Biochemist: The target is a DUF3992 domain-containing protein from Bacillales, possibly a single domain of it, and the binder is an antibody Fv.

Target: MAKLGSCCGSKTSVHDSVCQDVTLTDETPVIVWENSTPFSINGTILVENASSSTADVTLTVTSNPATPAIAAIAPGNSVSVTANNISDIQLAGEAAEVANVKISYSLNYNF

Starting design: VH: EVQLVQSGAEVKKPGSSVKVSCKASGYTFRVYGISWVRQAPGQGLEWMGEIYLRIDATYYAQKFQGRVTITADESTSTAYMELSSLRSEDTAVYYCARNHKQGKKGTAYWGQGTLVTVSS VL: NFMLTQPHSVSESPGKTVTISCTRSSGKIVVYEVQWYQQRPGSAPTTVIYRRIFRPSGVPDRFSGSIDSSSNSASLTISGLKTEDEADYYCQSKDYHTKVRVFGGGTKLTVL

Structure prediction before any mutation:
Amino acid sequence: MAKLGSCCGSKTSVHDSVCQDVTLTDETPVIVWENSTPFSINGTILVENASSSTADVTLTVTSNPATPAIAAIAPGNSVSVTANNISDIQLAGEAAEVANVKISYSLNYNF
Amino acid sequence: EVQLVQSGAEVKKPGSSVKVSCKASGYTFRVYGISWVRQAPGQGLEWMGEIYLRIDATYYAQKFQGRVTITADESTSTAYMELSSLRSEDTAVYYCARNHKQGKKGTAYWGQGTLVTVSS
Amino acid sequence: NFMLTQPHSVSESPGKTVTISCTRSSGKIVVYEVQWYQQRPGSAPTTVIYRRIFRPSGVPDRFSGSIDSSSNSASLTISGLKTEDEADYYCQSKDYHTKVRVFGGGTKLTVL
């Protein structure tokens, strides 16, 4: 696990990398990450919707104050989104469908 | 072509029940949810509830909980909405609608509406 | 549950652009679960926008939806306004915890 905020230098940038599997069974949004810090956080998000899925997946990346980036990802497809000042990252599926999703993200904390 | 065809207009007395049917065609019935929405004369749209056959789930608006029953018969591709203990304020056009899904084929489709008049 | 507040009416001239707002009273508006329906007099509603980013086949690209998280609202924008756009417009969203859908009060669009 990368250590957040650890530094011996005068300027600090902390990087978090996460890869996780998510199973979506309806349209309820799942918050996979949210910023609970006062810092600006930037990053790149990759979503892979498995070919075994029966549903498209909606990726929503909320950035302050910009309009959220939204991507619909069909089974067997992948989408990558880079955003600044990210406040949260959400996934949602479809009612009465199953989506098997791998989400990976690389986030940078700037102090 | 997706179609939802509803049963005909009804006139009911206060205290009775009404059951409106909605026959769907042009798509795989169990894959999409069906909502029931009503519209009183000169008023807006009011969601009553919905059913999802694939997951055996039914949801109701709190206002109608206990008075509305939504069912579906997959063998006939028909959804039903039954509203009991009718009052004059239940006079409205009742619509069924196929709930949306994501993607280009996911748009909602609406039935033609069924006028239910509650009068003594 | 939450409420969705729309202006009672809006009007604008043909060829111009109109925007109809839809504000959620409590809880965060879910950016991808906003639908817009058009209802002409005497007709059943039809879909013009669903899940914020989708426009049904046959709906012109001059219809678009947007979200403003800071005001907790959604908007339907109609550019190049035509007289056939005169109708009532309803927004809809969903409370994912209770699975309840909510309609806005509706907006009457008049094209002068």

How does this design sit?

Structural biologist: The structures and binding effects here are all model predictions, not experimental findings. HC and LC mark the antibody's heavy and light chains, and numbering runs sequentially along each chain.

HC Tyr52, Arg54, Ile55 and Lys101 gather around the target loop from Glu94 to Glu97. LC Lys94, Tyr96 and Lys99 meet another acidic target loop, Asp26 to Pro29. On the strands, LC Tyr32 rests against target Thr58, LC Ile53 touches target Ile70, and LC Lys28 pairs with target Asp88.

Biochemist: I'm worried LC Tyr96→Asn might wreck binding. Should I be?

Structural biologist: Yes, binding is predicted to worsen. This CDR-L3 tyrosine lies against target Glu27, Thr28 and Pro29. The mutant has no reliable pose, so I can only infer that a small polar amide replaces that broad surface poorly. Tyrosine stays.

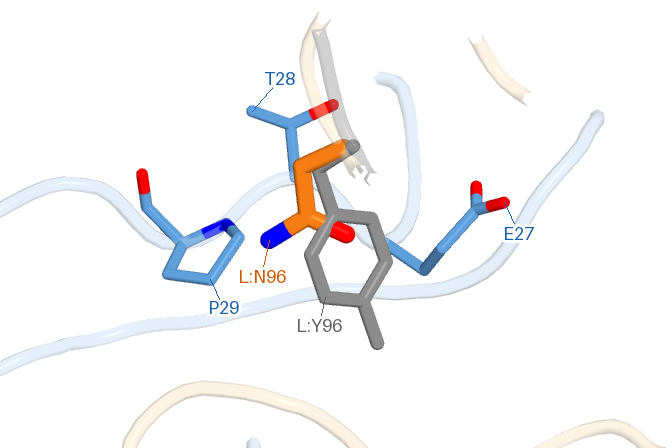
LC Tyr96→Asn laid onto the earlier pose, with the old side chain gray, the new one orange, and target Glu27, Thr28 and Pro29 blue. Dashes in these pictures mark polar contacts in a single prediction; the discussion ignores those that don't recur across predictions.

Biochemist: Does LC Tyr96→Gln favour binding or disfavour it?

Structural biologist: Disfavours it, in the prediction. Glutamine reaches further than asparagine, but the pose is again uncertain. Extra length apparently cannot make an amide substitute for the ring against target Pro29, so tyrosine remains.

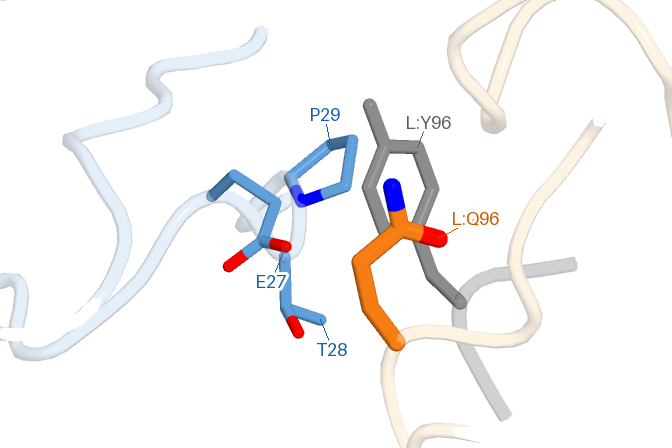
LC Tyr96→Gln beside target Glu27, Thr28 and Pro29.

Biochemist: Is the LC Glu33→Phe mutant better, worse or the same as the best design so far?

Structural biologist: Far better, as modelled. The CDR-L1 glutamate has no stable partner on the target, whereas phenylalanine nestles against target Pro29, Thr58 and Ala92. It probably fills a partly nonpolar patch while removing a negative charge near acidic loops.

Elsewhere, hydrogen bonds form from the LC Val30 backbone to target Gln90 and from LC Arg51 to target Thr58, while those to target Gly93 and Thr28 disappear. This edit carries forward.

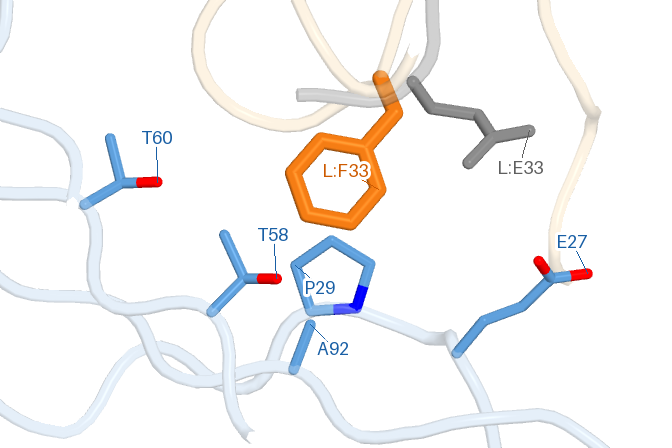
LC Glu33→Phe among target Glu27, Pro29, Thr58, Thr60 and Ala92.

Biochemist: Characterise the binding outcome of LC Arg52→Ala.

Structural biologist: Impaired binding is predicted. This CDR-L2 arginine hydrogen-bonds to target Thr60 and leans on target Ile70, and alanine keeps neither contact. The pose shifts, bringing new CDR-L1 packing but breaking the hydrogen bonds from HC Gln102 to target Thr58 and LC Val30 to target Gln90. A methyl group seems too small to brace this region, so the edit is dropped.

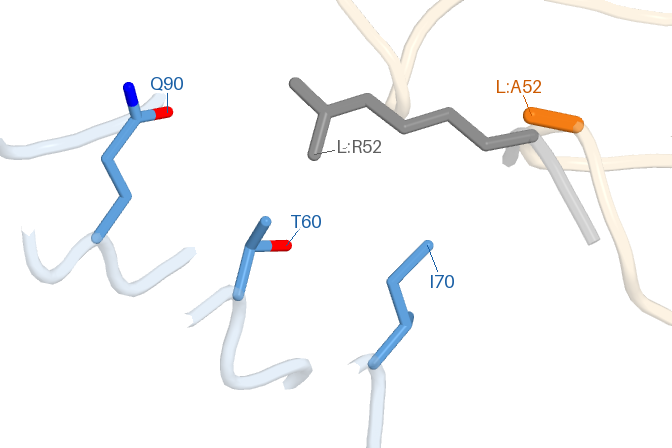
LC Arg52→Ala with target Thr60, Ile70 and Gln90.

Biochemist: Should I worry that LC Val31→Arg might wreck binding?

Structural biologist: No, it is expected to enhance it. Valine in this CDR-L1 position only grazes target Pro29, Ile31 and Gln90. Arginine lies along target Ile31 and forms a salt bridge with target Glu34, suggesting that both its length and its charged tip are useful. LC Phe54 loses contact with target Ala71, but the mutant becomes the best design so far.

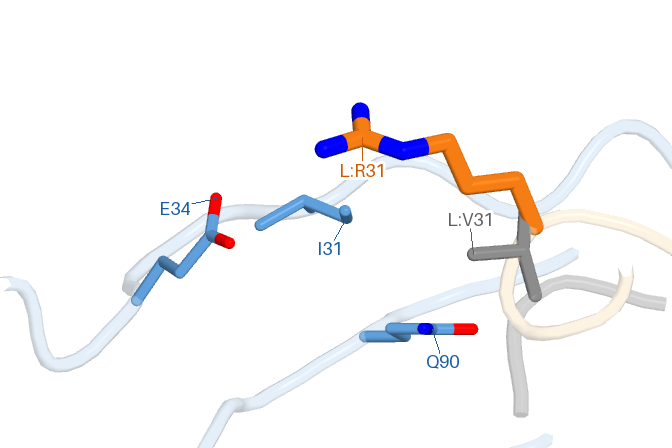
LC Val31→Arg near target Ile31, Glu34 and Gln90.

Biochemist: Does LC Arg101→Tyr favour binding or disfavour it?

Structural biologist: Neither, the prediction suggests. The CDR-L3 arginine's salt bridge with target Glu27 goes, and tyrosine finds no lasting contact. Meanwhile, target Glu94 trades its salt bridge with LC Arg51 for one with HC Lys105. The Glu27 pairing may be dispensable, or the rearrangement may offset its loss. Arginine stays.

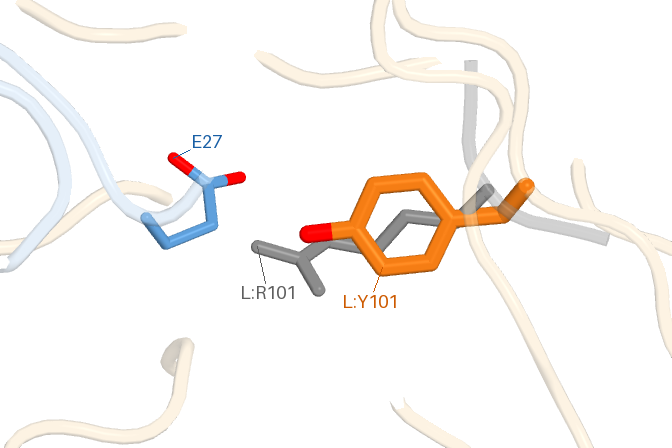
LC Arg101→Tyr beside target Glu27.

Biochemist: Is LC Tyr96→Leu better, worse or the same as the best design so far?

Structural biologist: About the same, as computed. Tyrosine here touches target Thr28 and Pro29, while leucine keeps only Thr28. Set beside the two amides, this suggests that hydrophobic bulk matters more than aromaticity, although those mutants come from the starting design. Tyrosine is retained.

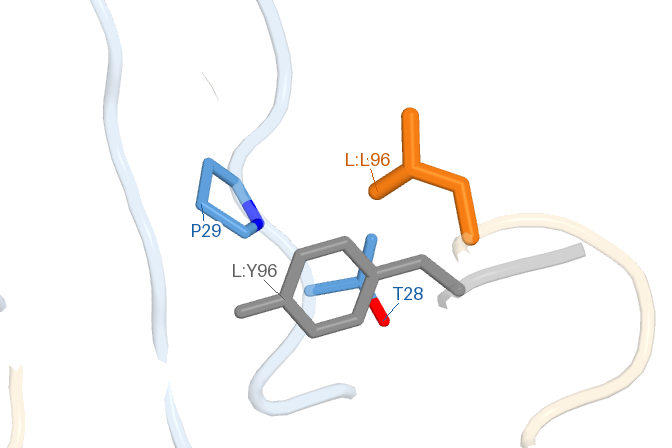
LC Tyr96→Leu with target Thr28 and Pro29, the old binder laid onto the new pose.

Biochemist: Characterise the binding outcome of LC Arg51→Tyr.

Structural biologist: Predicted binding is impaired. This CDR-L2 arginine hydrogen-bonds to target Thr58 and the Gly93 backbone, and forms a salt bridge with target Glu94. Tyrosine merely brushes target Glu27. HC Gln102 gains hydrogen bonds to the target backbone, but these apparently cannot replace the network around arginine's charged group. The edit is set aside.

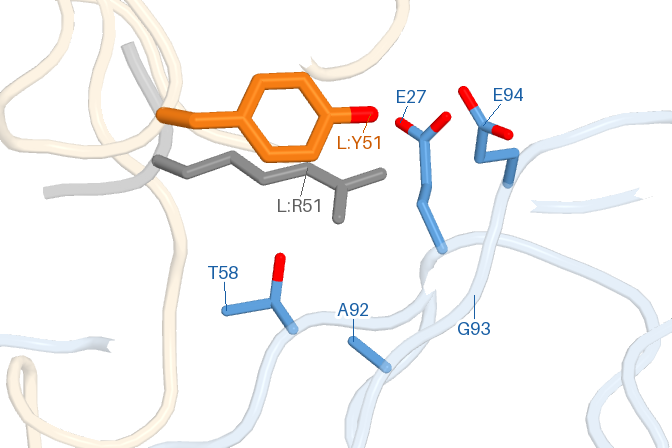
LC Arg51→Tyr among target Glu27, Thr58, Ala92, Gly93 and Glu94.

Biochemist: I'm worried HC Lys101→Gly might wreck binding. Should I be?

Structural biologist: Yes, binding is predicted to be far worse. The CDR-H3 lysine rests on target Glu94, hydrogen-bonds to the backbone of target Ala95 and pairs with target Glu97. Glycine removes the whole side chain and may also loosen the antibody loop, though the mutant's pose is too uncertain to interpret. Lysine stays.

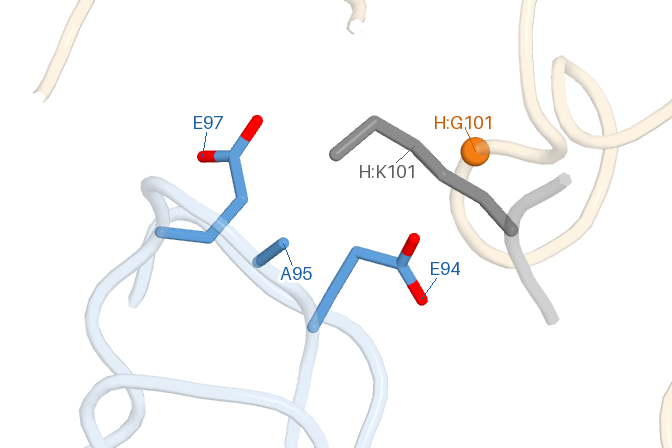
HC Lys101→Gly with target Glu94, Ala95 and Glu97.

Biochemist: Does LC Phe54→Glu favour binding or disfavour it?

Structural biologist: Strongly disfavours it, in the model. The CDR-L2 ring covers target Ile70, whereas glutamate makes no persistent contact. HC Gln102 also leaves target Ala72, though the heavy chain gains other contacts. A carboxylate is probably a poor partner for this hydrophobic patch, so phenylalanine is kept.

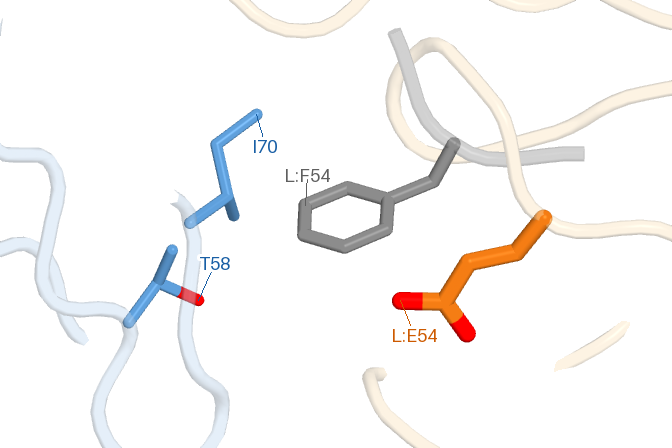
LC Phe54→Glu near target Thr58 and Ile70.

Biochemist: Is HC Ile55→Tyr better, worse or the same as the best design so far?

Structural biologist: Worse, by prediction. The CDR-H2 isoleucine sits against target Ala96. Tyrosine preserves that contact and adds a hydrogen bond to the same residue's backbone, so the contacts don't explain the decline. Isoleucine remains.

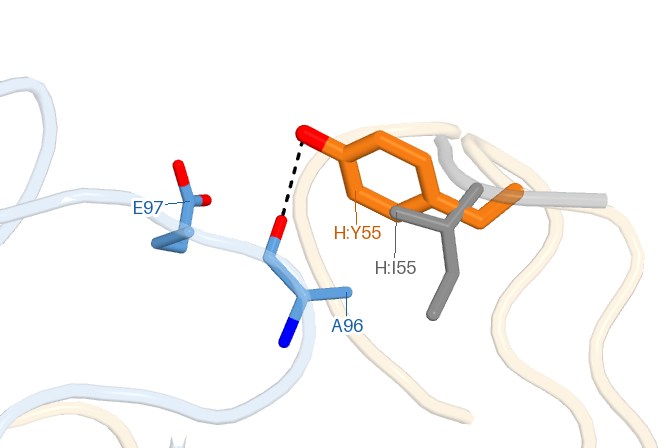
HC Ile55→Tyr beside target Ala96 and Glu97.

Biochemist: Characterise the binding outcome of LC Arg52→Tyr.

Structural biologist: Greatly improved binding is predicted. In the best design so far, this arginine hydrogen-bonds to target Gln90. Tyrosine instead settles against target Ile70. Nearby, framework residue LC Tyr50 gains packing and a hydrogen bond with target Glu94, and LC Arg51 presses against target Thr58, which loses its hydrogen bond to HC Gln102.

Given the alanine result, the position seems to need bulk, with a ring suiting it better than a flexible charged chain. This edit carries forward.

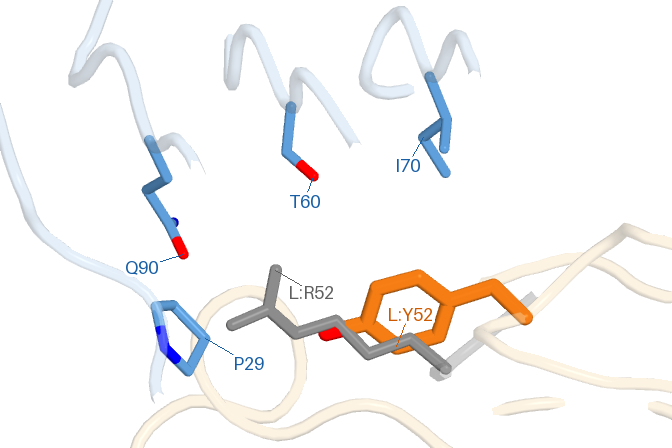
LC Arg52→Tyr with target Pro29, Thr60, Ile70 and Gln90.

Biochemist: Should I worry about HC Val31→Asp wrecking binding?

Structural biologist: No, it seems to leave predicted binding alone. Either residue at this CDR-H1 position only skims target Glu97, so the site is probably peripheral. HC Lys105 gains a salt bridge with that glutamate, without a clear overall benefit. Valine stays.

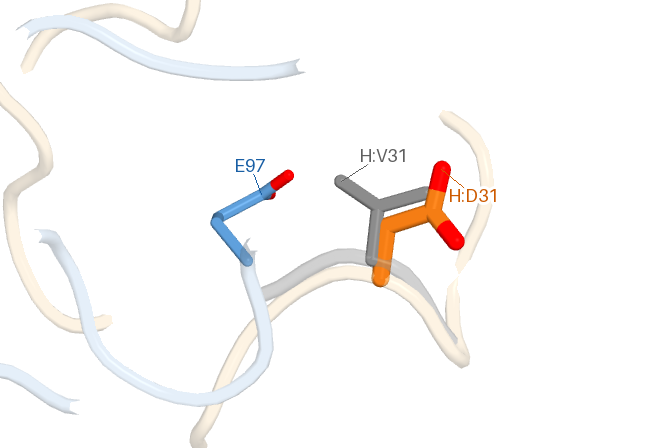
HC Val31→Asp near target Glu97.

Biochemist: Does LC Lys99→His favour binding or disfavour it?

Structural biologist: Neither, as modelled. The CDR-L3 lysine forms a salt bridge with target Asp26, while the shorter, mostly neutral histidine holds no steady contact. Perhaps that bridge gains little over leaving both charges in water. The edit is not kept.

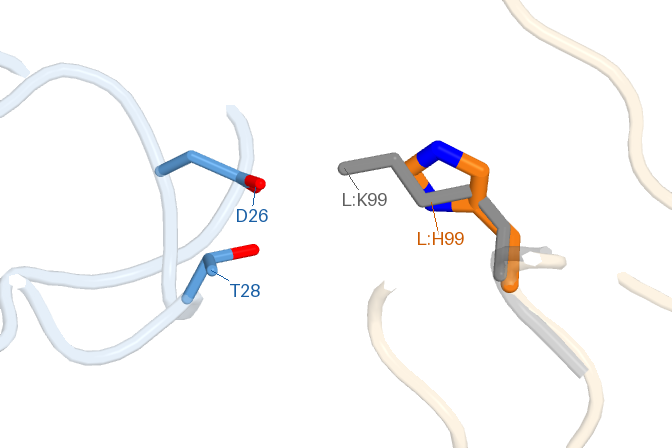
LC Lys99→His beside target Asp26 and Thr28.

Biochemist: Which design is best overall?

Structural biologist: The one combining LC Glu33→Phe, LC Val31→Arg and LC Arg52→Tyr. It is predicted to bind far better than the start, and its interface is modelled with confidence.

Final design: VH: EVQLVQSGAEVKKPGSSVKVSCKASGYTFRVYGISWVRQAPGQGLEWMGEIYLRIDATYYAQKFQGRVTITADESTSTAYMELSSLRSEDTAVYYCARNHKQGKKGTAYWGQGTLVTVSS VL: NFMLTQPHSVSESPGKTVTISCTRSSGKIVRYFVQWYQQRPGSAPTTVIYRYIFRPSGVPDRFSGSIDSSSNSASLTISGLKTEDEADYYCQSKDYHTKVRVFGGGTKLTVL

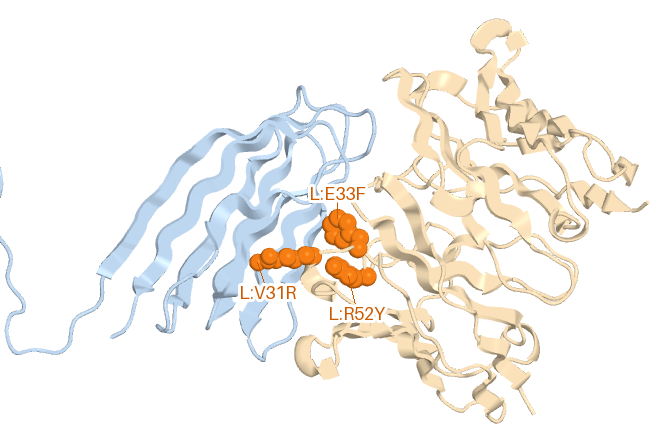
The whole final complex, with the target pale blue, the binder pale orange and the side chains that differ from the start as orange spheres.

Biochemist: So what does this target want from a binder?

Structural biologist: The predictions favour aromatic rings over its strands and the adjoining proline: LC Phe33 against target Pro29, Thr58 and Ala92, and LC Tyr52 and Phe54 around target Ile70. They also favour long, positive side chains that make several contacts at once. HC Lys101 and LC Arg51 hold the target loop bearing Glu94 and Glu97, while LC Arg31 reaches target Ile31, Glu34 and, in the final design, Asp88. LC position 96 appears to need hydrophobic bulk, from tyrosine or leucine.

The lone salt bridges from LC Lys99 and Arg101 each look replaceable, and HC position 31 tolerates aspartate. The predictions argue against stripping the side chain at HC 101 or LC 52, placing glutamate at LC 33 or 54, and using amides at LC 96. Rings do not suit every site either, since tyrosine is predicted to weaken binding in place of LC Arg51 or HC Ile55.